A binder for this target, the toxin component of a bacterial toxin-antitoxin system, faces a mixed chemical problem. The site combines hydrophobic side chains with charged loops and a helix bearing acidic residues. Covering the nonpolar surface releases water, but any polar group buried along with it needs a new partner.

The target sequence is: MEFEFDSNKSAINKTKHGIDFIEAQKLWTDVNRIEISARTEDEARFLVIAKIADKHWSGVITYRNDKIRIISVRRSRNEEVKIYES

The starting antibody Fv is: VH: QVQLVQSGGEVKKPGASVKVSCKASGYRIRIHEMSWVRQAPGQGLEWMGWIHPFFGKIKYAQKVQGRVSMTIDTHTSTANMELRSLRSDDTAVYYCAKAEAFRVGGQAYITMGVWGQGTTVTVSS VL: DVVMTQSPLSLPVTLGQPASISCRSSQSLVDSQGNNQLSWFQQRPGQSPRRLIYKASNRSSGVPDRFSGSGSGTDFTLKISRVEAEDVGVYYCMQNLRSRYTFGGGTKVEIK

Co-folded model of the target and the binder:
Amino acid sequence: MEFEFDSNKSAINKTKHGIDFIEAQKLWTDVNRIEISARTEDEARFLVIAKIADKHWSGVITYRNDKIRIISVRRSRNEEVKIYES
Amino acid sequence: QVQLVQSGGEVKKPGASVKVSCKASGYRIRIHEMSWVRQAPGQGLEWMGWIHPFFGKIKYAQKVQGRVSMTIDTHTSTANMELRSLRSDDTAVYYCAKAEAFRVGGQAYITMGVWGQGTTVTVSS
Amino acid sequence: DVVMTQSPLSLPVTLGQPASISCRSSQSLVDSQGNNQLSWFQQRPGQSPRRLIYKASNRSSGVPDRFSGSGSGTDFTLKISRVEAEDVGVYYCMQNLRSRYTFGGGTKVEIK
């Protein structure tokens, strides 16, 4: 499983949300993770809902060239936690 | 396996409304886009709109904008399409179709996949 | 909205012979990842449509290899290498590049 991301966006995400995109790769160790497809104007994106330890995180990703591109990661909203736990 | 089972056919008068239901099984209805497509007798396919229930996003075709409402009941796993102010040219078979996502060569692609069996709506005086 | 134009409208074909269906779009269907957002659907008489081709050239699961899609940008083709009796029906192209999807007008394939 290979990942890619913009290093500047990863640093901004750490400052803003308390997690960088290296640590966010741990979301894919959660076998119970949920992936919800979304359509933007001209590309497919996915919202991944998973746990790291006892905290729920939601990541926006796309798939490019056999890699997972991490775009942003934040703490899960209540409705996202409900989907994960249901 | 994914299945979409639609409500039975209906006969309506002009000016009435119709609600077509589409019950989904084999997947969680809330996490995928659902399209509605209709086909008038002897005519081609006409896309009416889609709804993505998780993101709360909806897009309607311009021709039916203002007369159509699409909803999802997650408790019953049912998609609903309501068409109001019916006219005789709304006579058609109405289909629901679930989006599918593919990963080919490490890239994602989303398009319509599984279709319901269709619901015939006849609008006549 | 993107206009999709199919030709021919009707295509009588001898069993075992090839068939070719054209689809043109009013704008390029290439997305930011370089994928053509074009699908082909088959509707047999009295049945719901089923998807044959996605991403212009990829066959859906369970679709025989006599079906092939090609093209890019605004010009797309569906080919059936040897028409069988079960291939009778109407074929539609569809774009899903823009948020409002649009179908072509359909091409009726029938055995002569």

All structures and binding effects here come from computation, not measurement. Heavy-chain residues carry the prefix H:, light-chain residues L:, and target residues none; numbering runs sequentially along each chain.

At the outset, CDR-H1 and CDR-H2 cover I36, L47 and I83, CDR-H3 reaches F46 and Y63, and CDR-L3 meets R39. Each step modifies the running best, initially this starting design.

The first step combines H:I110R in CDR-H3 with L:S32T in CDR-L1. The isoleucine rests against A44, and the serine grazes D42 and E43. The predicted verdict is a loss. The variant cannot be placed reliably on the target, so its contacts are unknown. A long, charged arginine may suit a nonpolar contact poorly, but the two substitutions cannot be separated.

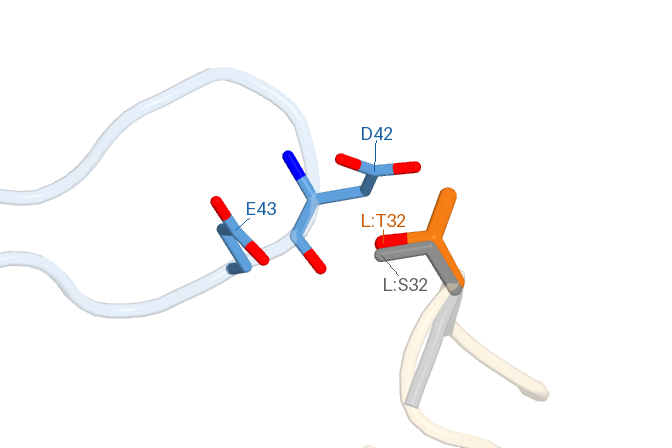
L:S32T near D42 and E43, overlaid on the earlier pose, with the old side chain gray, the new one orange and target residues blue. Only one of the repeated predictions is pictured each time, with dashes for its possible hydrogen bonds; the text follows the consensus of the predictions, so the two can differ.

Next, H:G105I replaces a CDR-H3 glycine that just reaches D66. The variant likely ranks below the running best as a binder. Again no dependable binding geometry emerges. Glycine permits backbone angles that β-branched isoleucine resists, and the loop may need that freedom.

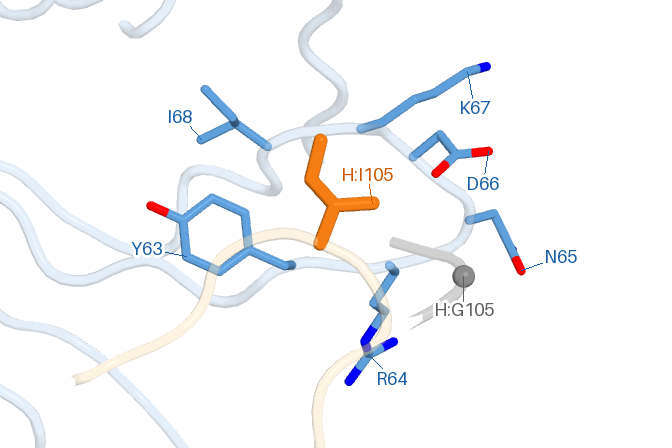
H:G105I overlaid on the earlier pose, beside target residues Y63 through I68.

H:I31L changes the branching of a CDR-H1 side chain that lies against I36. Predicted binding improves, and this becomes the running best. Leucine touches both I36 and I83, while H:G106 gains a main-chain hydrogen bond with N65. Branching farther from the backbone probably fits this hydrophobic patch better.

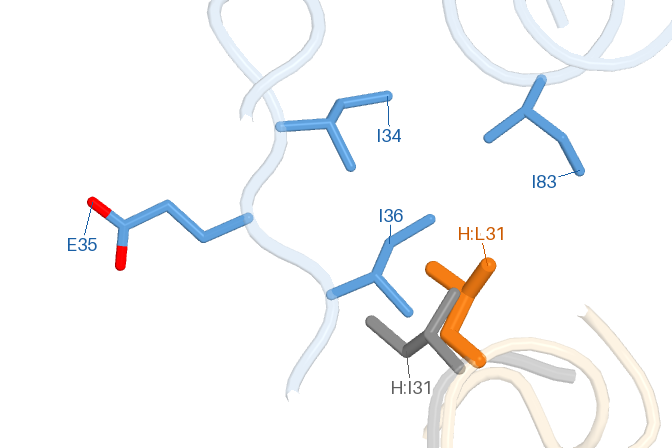
H:I31L with I34, E35, I36 and I83.

The following step pairs H:Q107G in CDR-H3 with L:Y101G in CDR-L3. The glutamine brushes Y63, R64 and N65, while the tyrosine lies against R39 and hydrogen-bonds to it. Computed affinity goes up, and both are carried forward. H:G107 retains only a faint contact with Y63, and L:G101 has no persistent partner. These contacts do not explain the gain, and neither substitution can be credited alone.

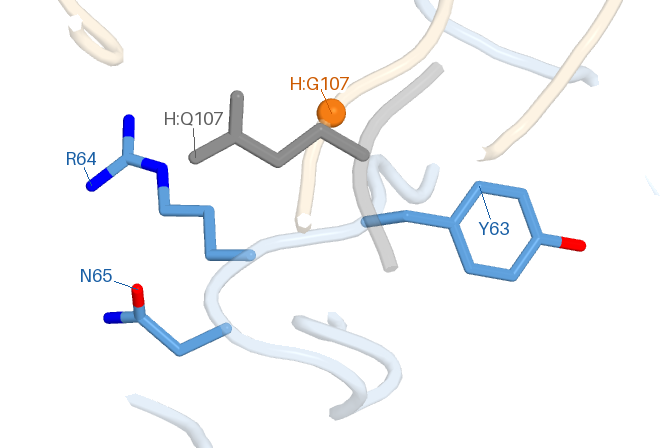
H:Q107G with Y63, R64 and N65.

H:E33S shortens a CDR-H1 glutamate that lies along R39 and forms a salt bridge with it. The result is probably a worse binder. Serine still hydrogen-bonds to R39, H:K59 pairs with E41, and L:S99 bonds to the T40 backbone. These additions apparently cannot replace the glutamate's charge and reach beside the arginine.

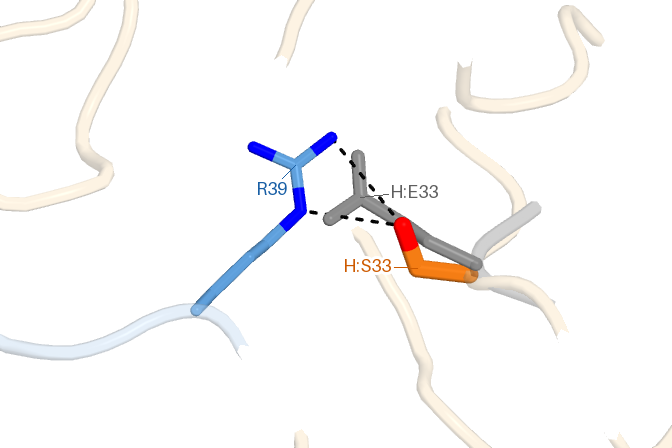
H:E33S with R39.

H:R30I and H:A99E now enter together. The CDR-H1 arginine forms a salt bridge with E79 and leans on I83; the CDR-H3 alanine has no lasting target contact. The predicted direction of binding is upward, and the pair joins the running best. H:I30 keeps the I83 contact, which H:L31 gives up, and H:F54 now reaches E79. H:E99 takes over the R39 salt bridge from H:E33, which bonds to that residue's backbone instead, and H:A108 gains a main-chain bond with Y63. Engaging both the charge and backbone of R39 may help, though the individual contributions are unresolved.

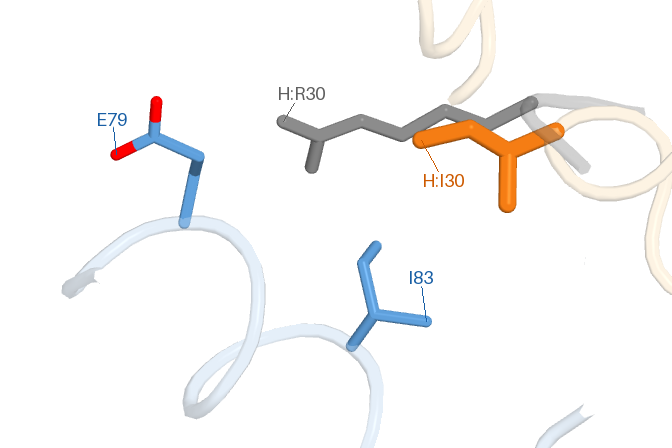
H:R30I with E79 and I83.

The next step combines H:L31I with L:N96D in CDR-L3. The leucine contacts I36, and the asparagine only skims R39. The computed verdict is a large loss. Isoleucine makes backbone hydrogen bonds with S37 and aspartate forms a salt bridge with R39, but H:R103 leaves F46 and H:I110 leaves S37. Undoing the earlier leucine gain probably costs something, and a third carboxylate near R39 may crowd like charges.

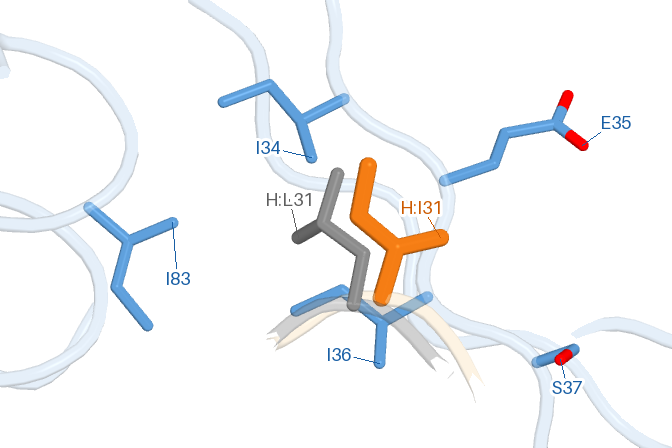
H:L31I with I34, E35, I36, S37 and I83.

H:F54Y adds a hydroxyl to a CDR-H2 ring that sits against I36, L47, E79, E80 and I83. The variant likely ranks above the running best, and replaces it. Tyrosine preserves all five contacts and hydrogen-bonds to E80; H:R28 also settles against I83, and H:E33 and H:H52 against A38. Tyrosine plausibly suits this boundary because its ring covers hydrophobic surface while its hydroxyl serves the acidic rim.

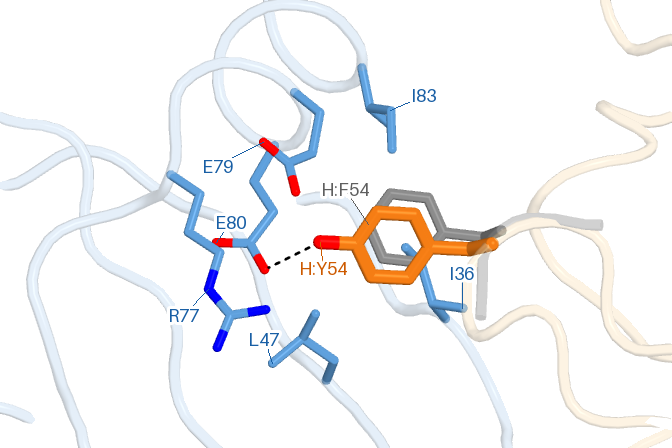
H:F54Y with I36, L47, R77, E79, E80 and I83.

L:L97Y replaces a CDR-L3 leucine in marginal contact with E41. Modelled binding holds steady, and leucine stays. Tyrosine meets D42 and hydrogen-bonds to it, while L:N96 rests against R39. On a charged loop, the new bond may do little more than replace one to water.

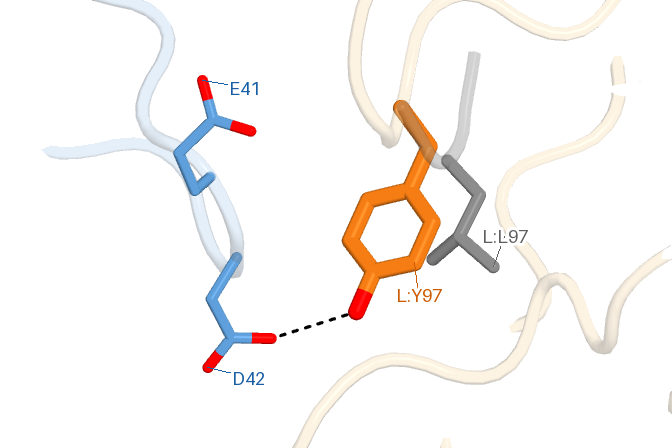
L:L97Y with E41 and D42.

H:A108W enlarges a CDR-H3 alanine that contacts F46 and Y63 and shares a main-chain hydrogen bond with Y63. Predicted affinity goes down sharply. Tryptophan touches both aromatics, but the main-chain bond disappears, as do the bond from the H:L31 backbone to S37 and the salt bridge between H:R103 and E35. The bulky indole probably prevents the loop from approaching closely.

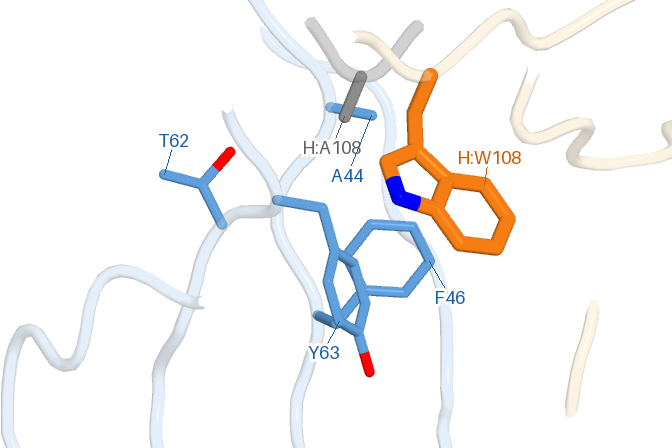
H:A108W with A44, F46, T62 and Y63.

H:Y54F is then paired with L:S32D. The tyrosine hydrogen-bonds to E80 from the hydrophobic patch, and the serine bonds to D42 through both backbone and side chain. This is probably a much worse binder. Phenylalanine keeps the ring contacts but loses the E80 bond, and aspartate puts negative charge beside D42. The hydroxyl's value has already been seen in isolation; repulsion likely compounds its removal.

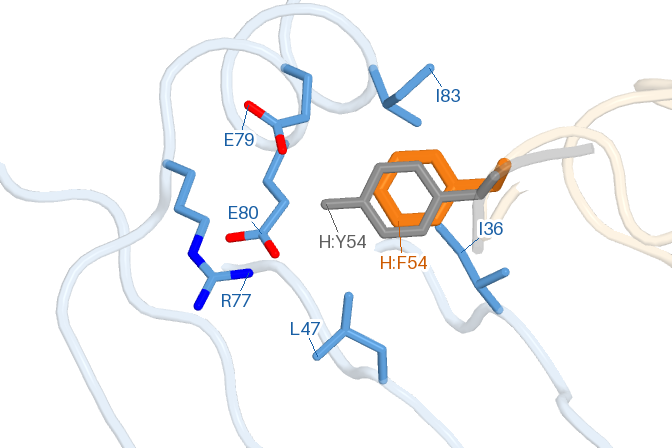
H:Y54F with I36, L47, R77, E79, E80 and I83.

H:Y109L replaces a CDR-H3 tyrosine that makes only glancing contact with A44. The computed trend in binding is steeply downward. Leucine touches A44 just as lightly, yet H:R103 leaves F46, and the backbone bonds from H:A108 to Y63 and H:L31 to S37 vanish. Such indirect losses suggest that tyrosine supports the loop's shape.

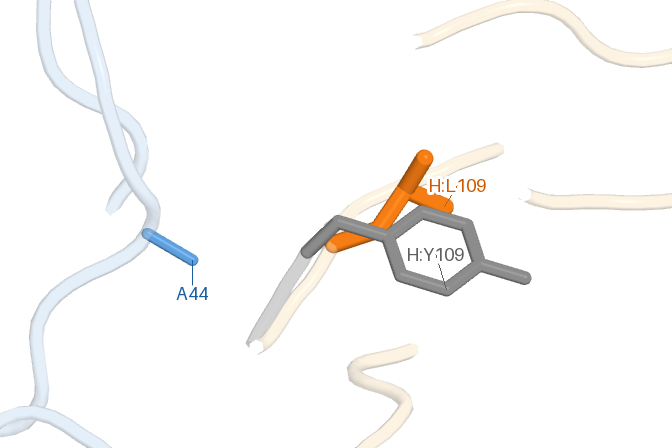
H:Y109L with A44.

H:T111V exchanges a hydroxyl for a methyl at a CDR-H3 position on the fringe of R39. The predicted verdict is neutral, so threonine remains. Valine makes the same slight contact. The two have similar shapes, and the hydroxyl apparently contributes little.

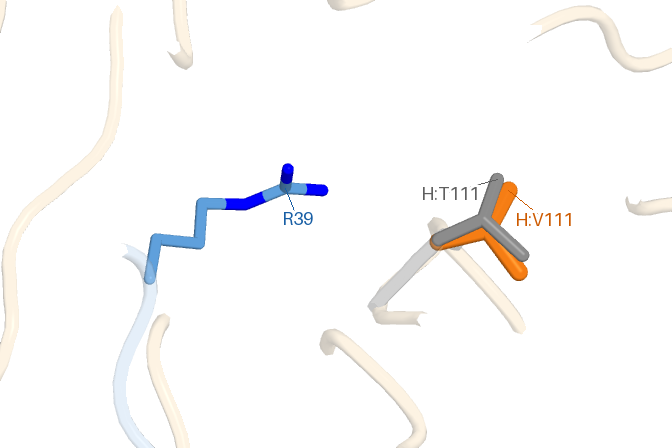
H:T111V with R39.

H:E99W replaces the glutamate that forms the salt bridge with R39. The variant likely ranks far below the running best. Tryptophan lies against R39 and H:E33 resumes its salt bridge, but H:W50 loses R39, H:E33 loses A38 and H:R103 loses F46. Since an ion pair survives, disruption by the large ring may matter as much as the missing charge.

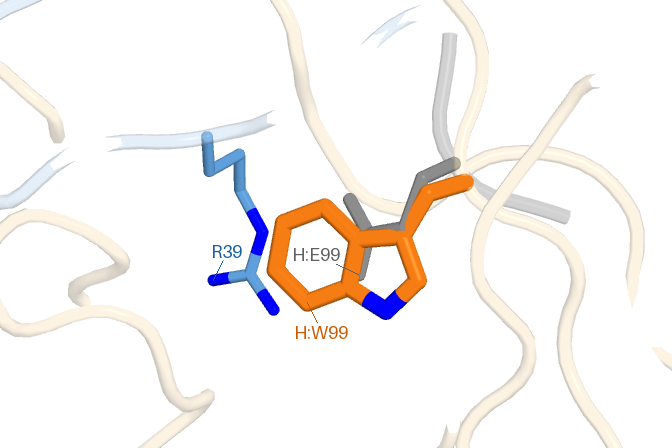
H:E99W with R39.

H:Y109W is combined with L:S32K. The tyrosine lightly touches A44, and the serine hydrogen-bonds to D42. Predicted binding weakens greatly. Tryptophan adds no contact, while lysine forms a salt bridge with D42. The backbone bonds from H:L31 to S37 and H:A108 to Y63 vanish, as with H:Y109L. That echo suggests a specific need for tyrosine, although the lysine may share responsibility.

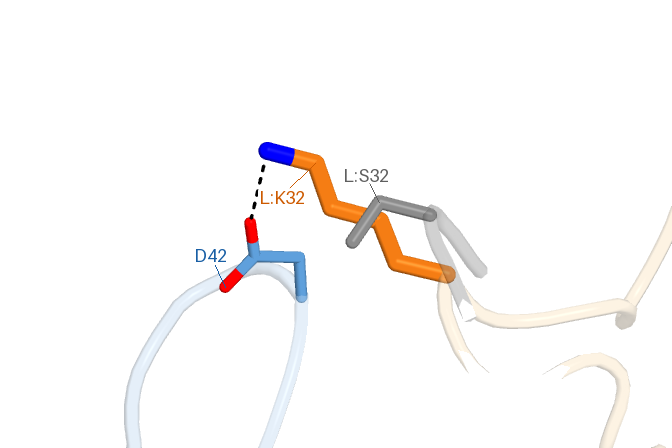
L:S32K with D42.

The best design overall is the one reached with H:F54Y, which also carries H:R30I, H:I31L, H:A99E, H:Q107G and L:Y101G. It is predicted to bind far better than the start, with a confidently modelled interface.

Its sequence is: VH: QVQLVQSGGEVKKPGASVKVSCKASGYRIILHEMSWVRQAPGQGLEWMGWIHPYFGKIKYAQKVQGRVSMTIDTHTSTANMELRSLRSDDTAVYYCAKEEAFRVGGGAYITMGVWGQGTTVTVSS VL: DVVMTQSPLSLPVTLGQPASISCRSSQSLVDSQGNNQLSWFQQRPGQSPRRLIYKASNRSSGVPDRFSGSGSGTDFTLKISRVEAEDVGVYYCMQNLRSRGTFGGGTKVEIK

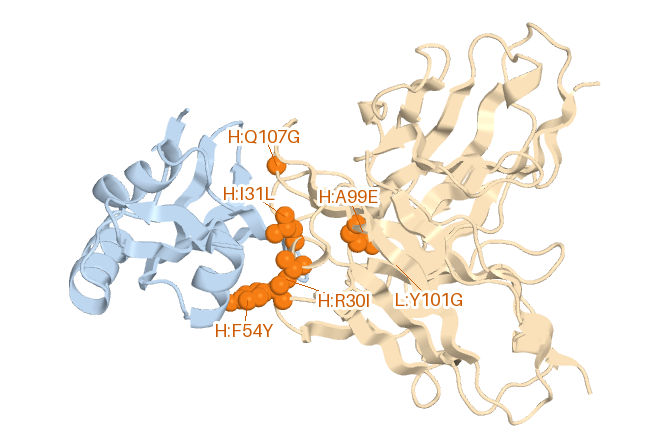
The final complex, with the target pale blue, the binder pale orange and side chains that differ from the start as orange spheres.

For this target, the predictions favor hydrophobic cover over I36, L47 and I83, supplied by H:I30, H:L31, H:Y54 and H:F55, with the tyrosine hydroxyl reaching E80. They favor glutamates at H:33 and H:99 for the backbone and charge of R39, flanked by H:W50 and H:I110. Against F46 and Y63, they favor a small H:A108 that permits main-chain bonding, alongside H:R103, which also pairs with E35. Glycine at H:105 and tyrosine at H:109 appear worth keeping despite scant direct contact. Serine is the safest choice at L:32 beside D42, although its replacements appear only in pairs.

The predictions argue against bulk at H:99, H:105 and H:108, and probably against more negative charge beside D42. They also caution against adding a hydrogen bond or salt bridge at the expense of the backbone bonds and close packing already in place.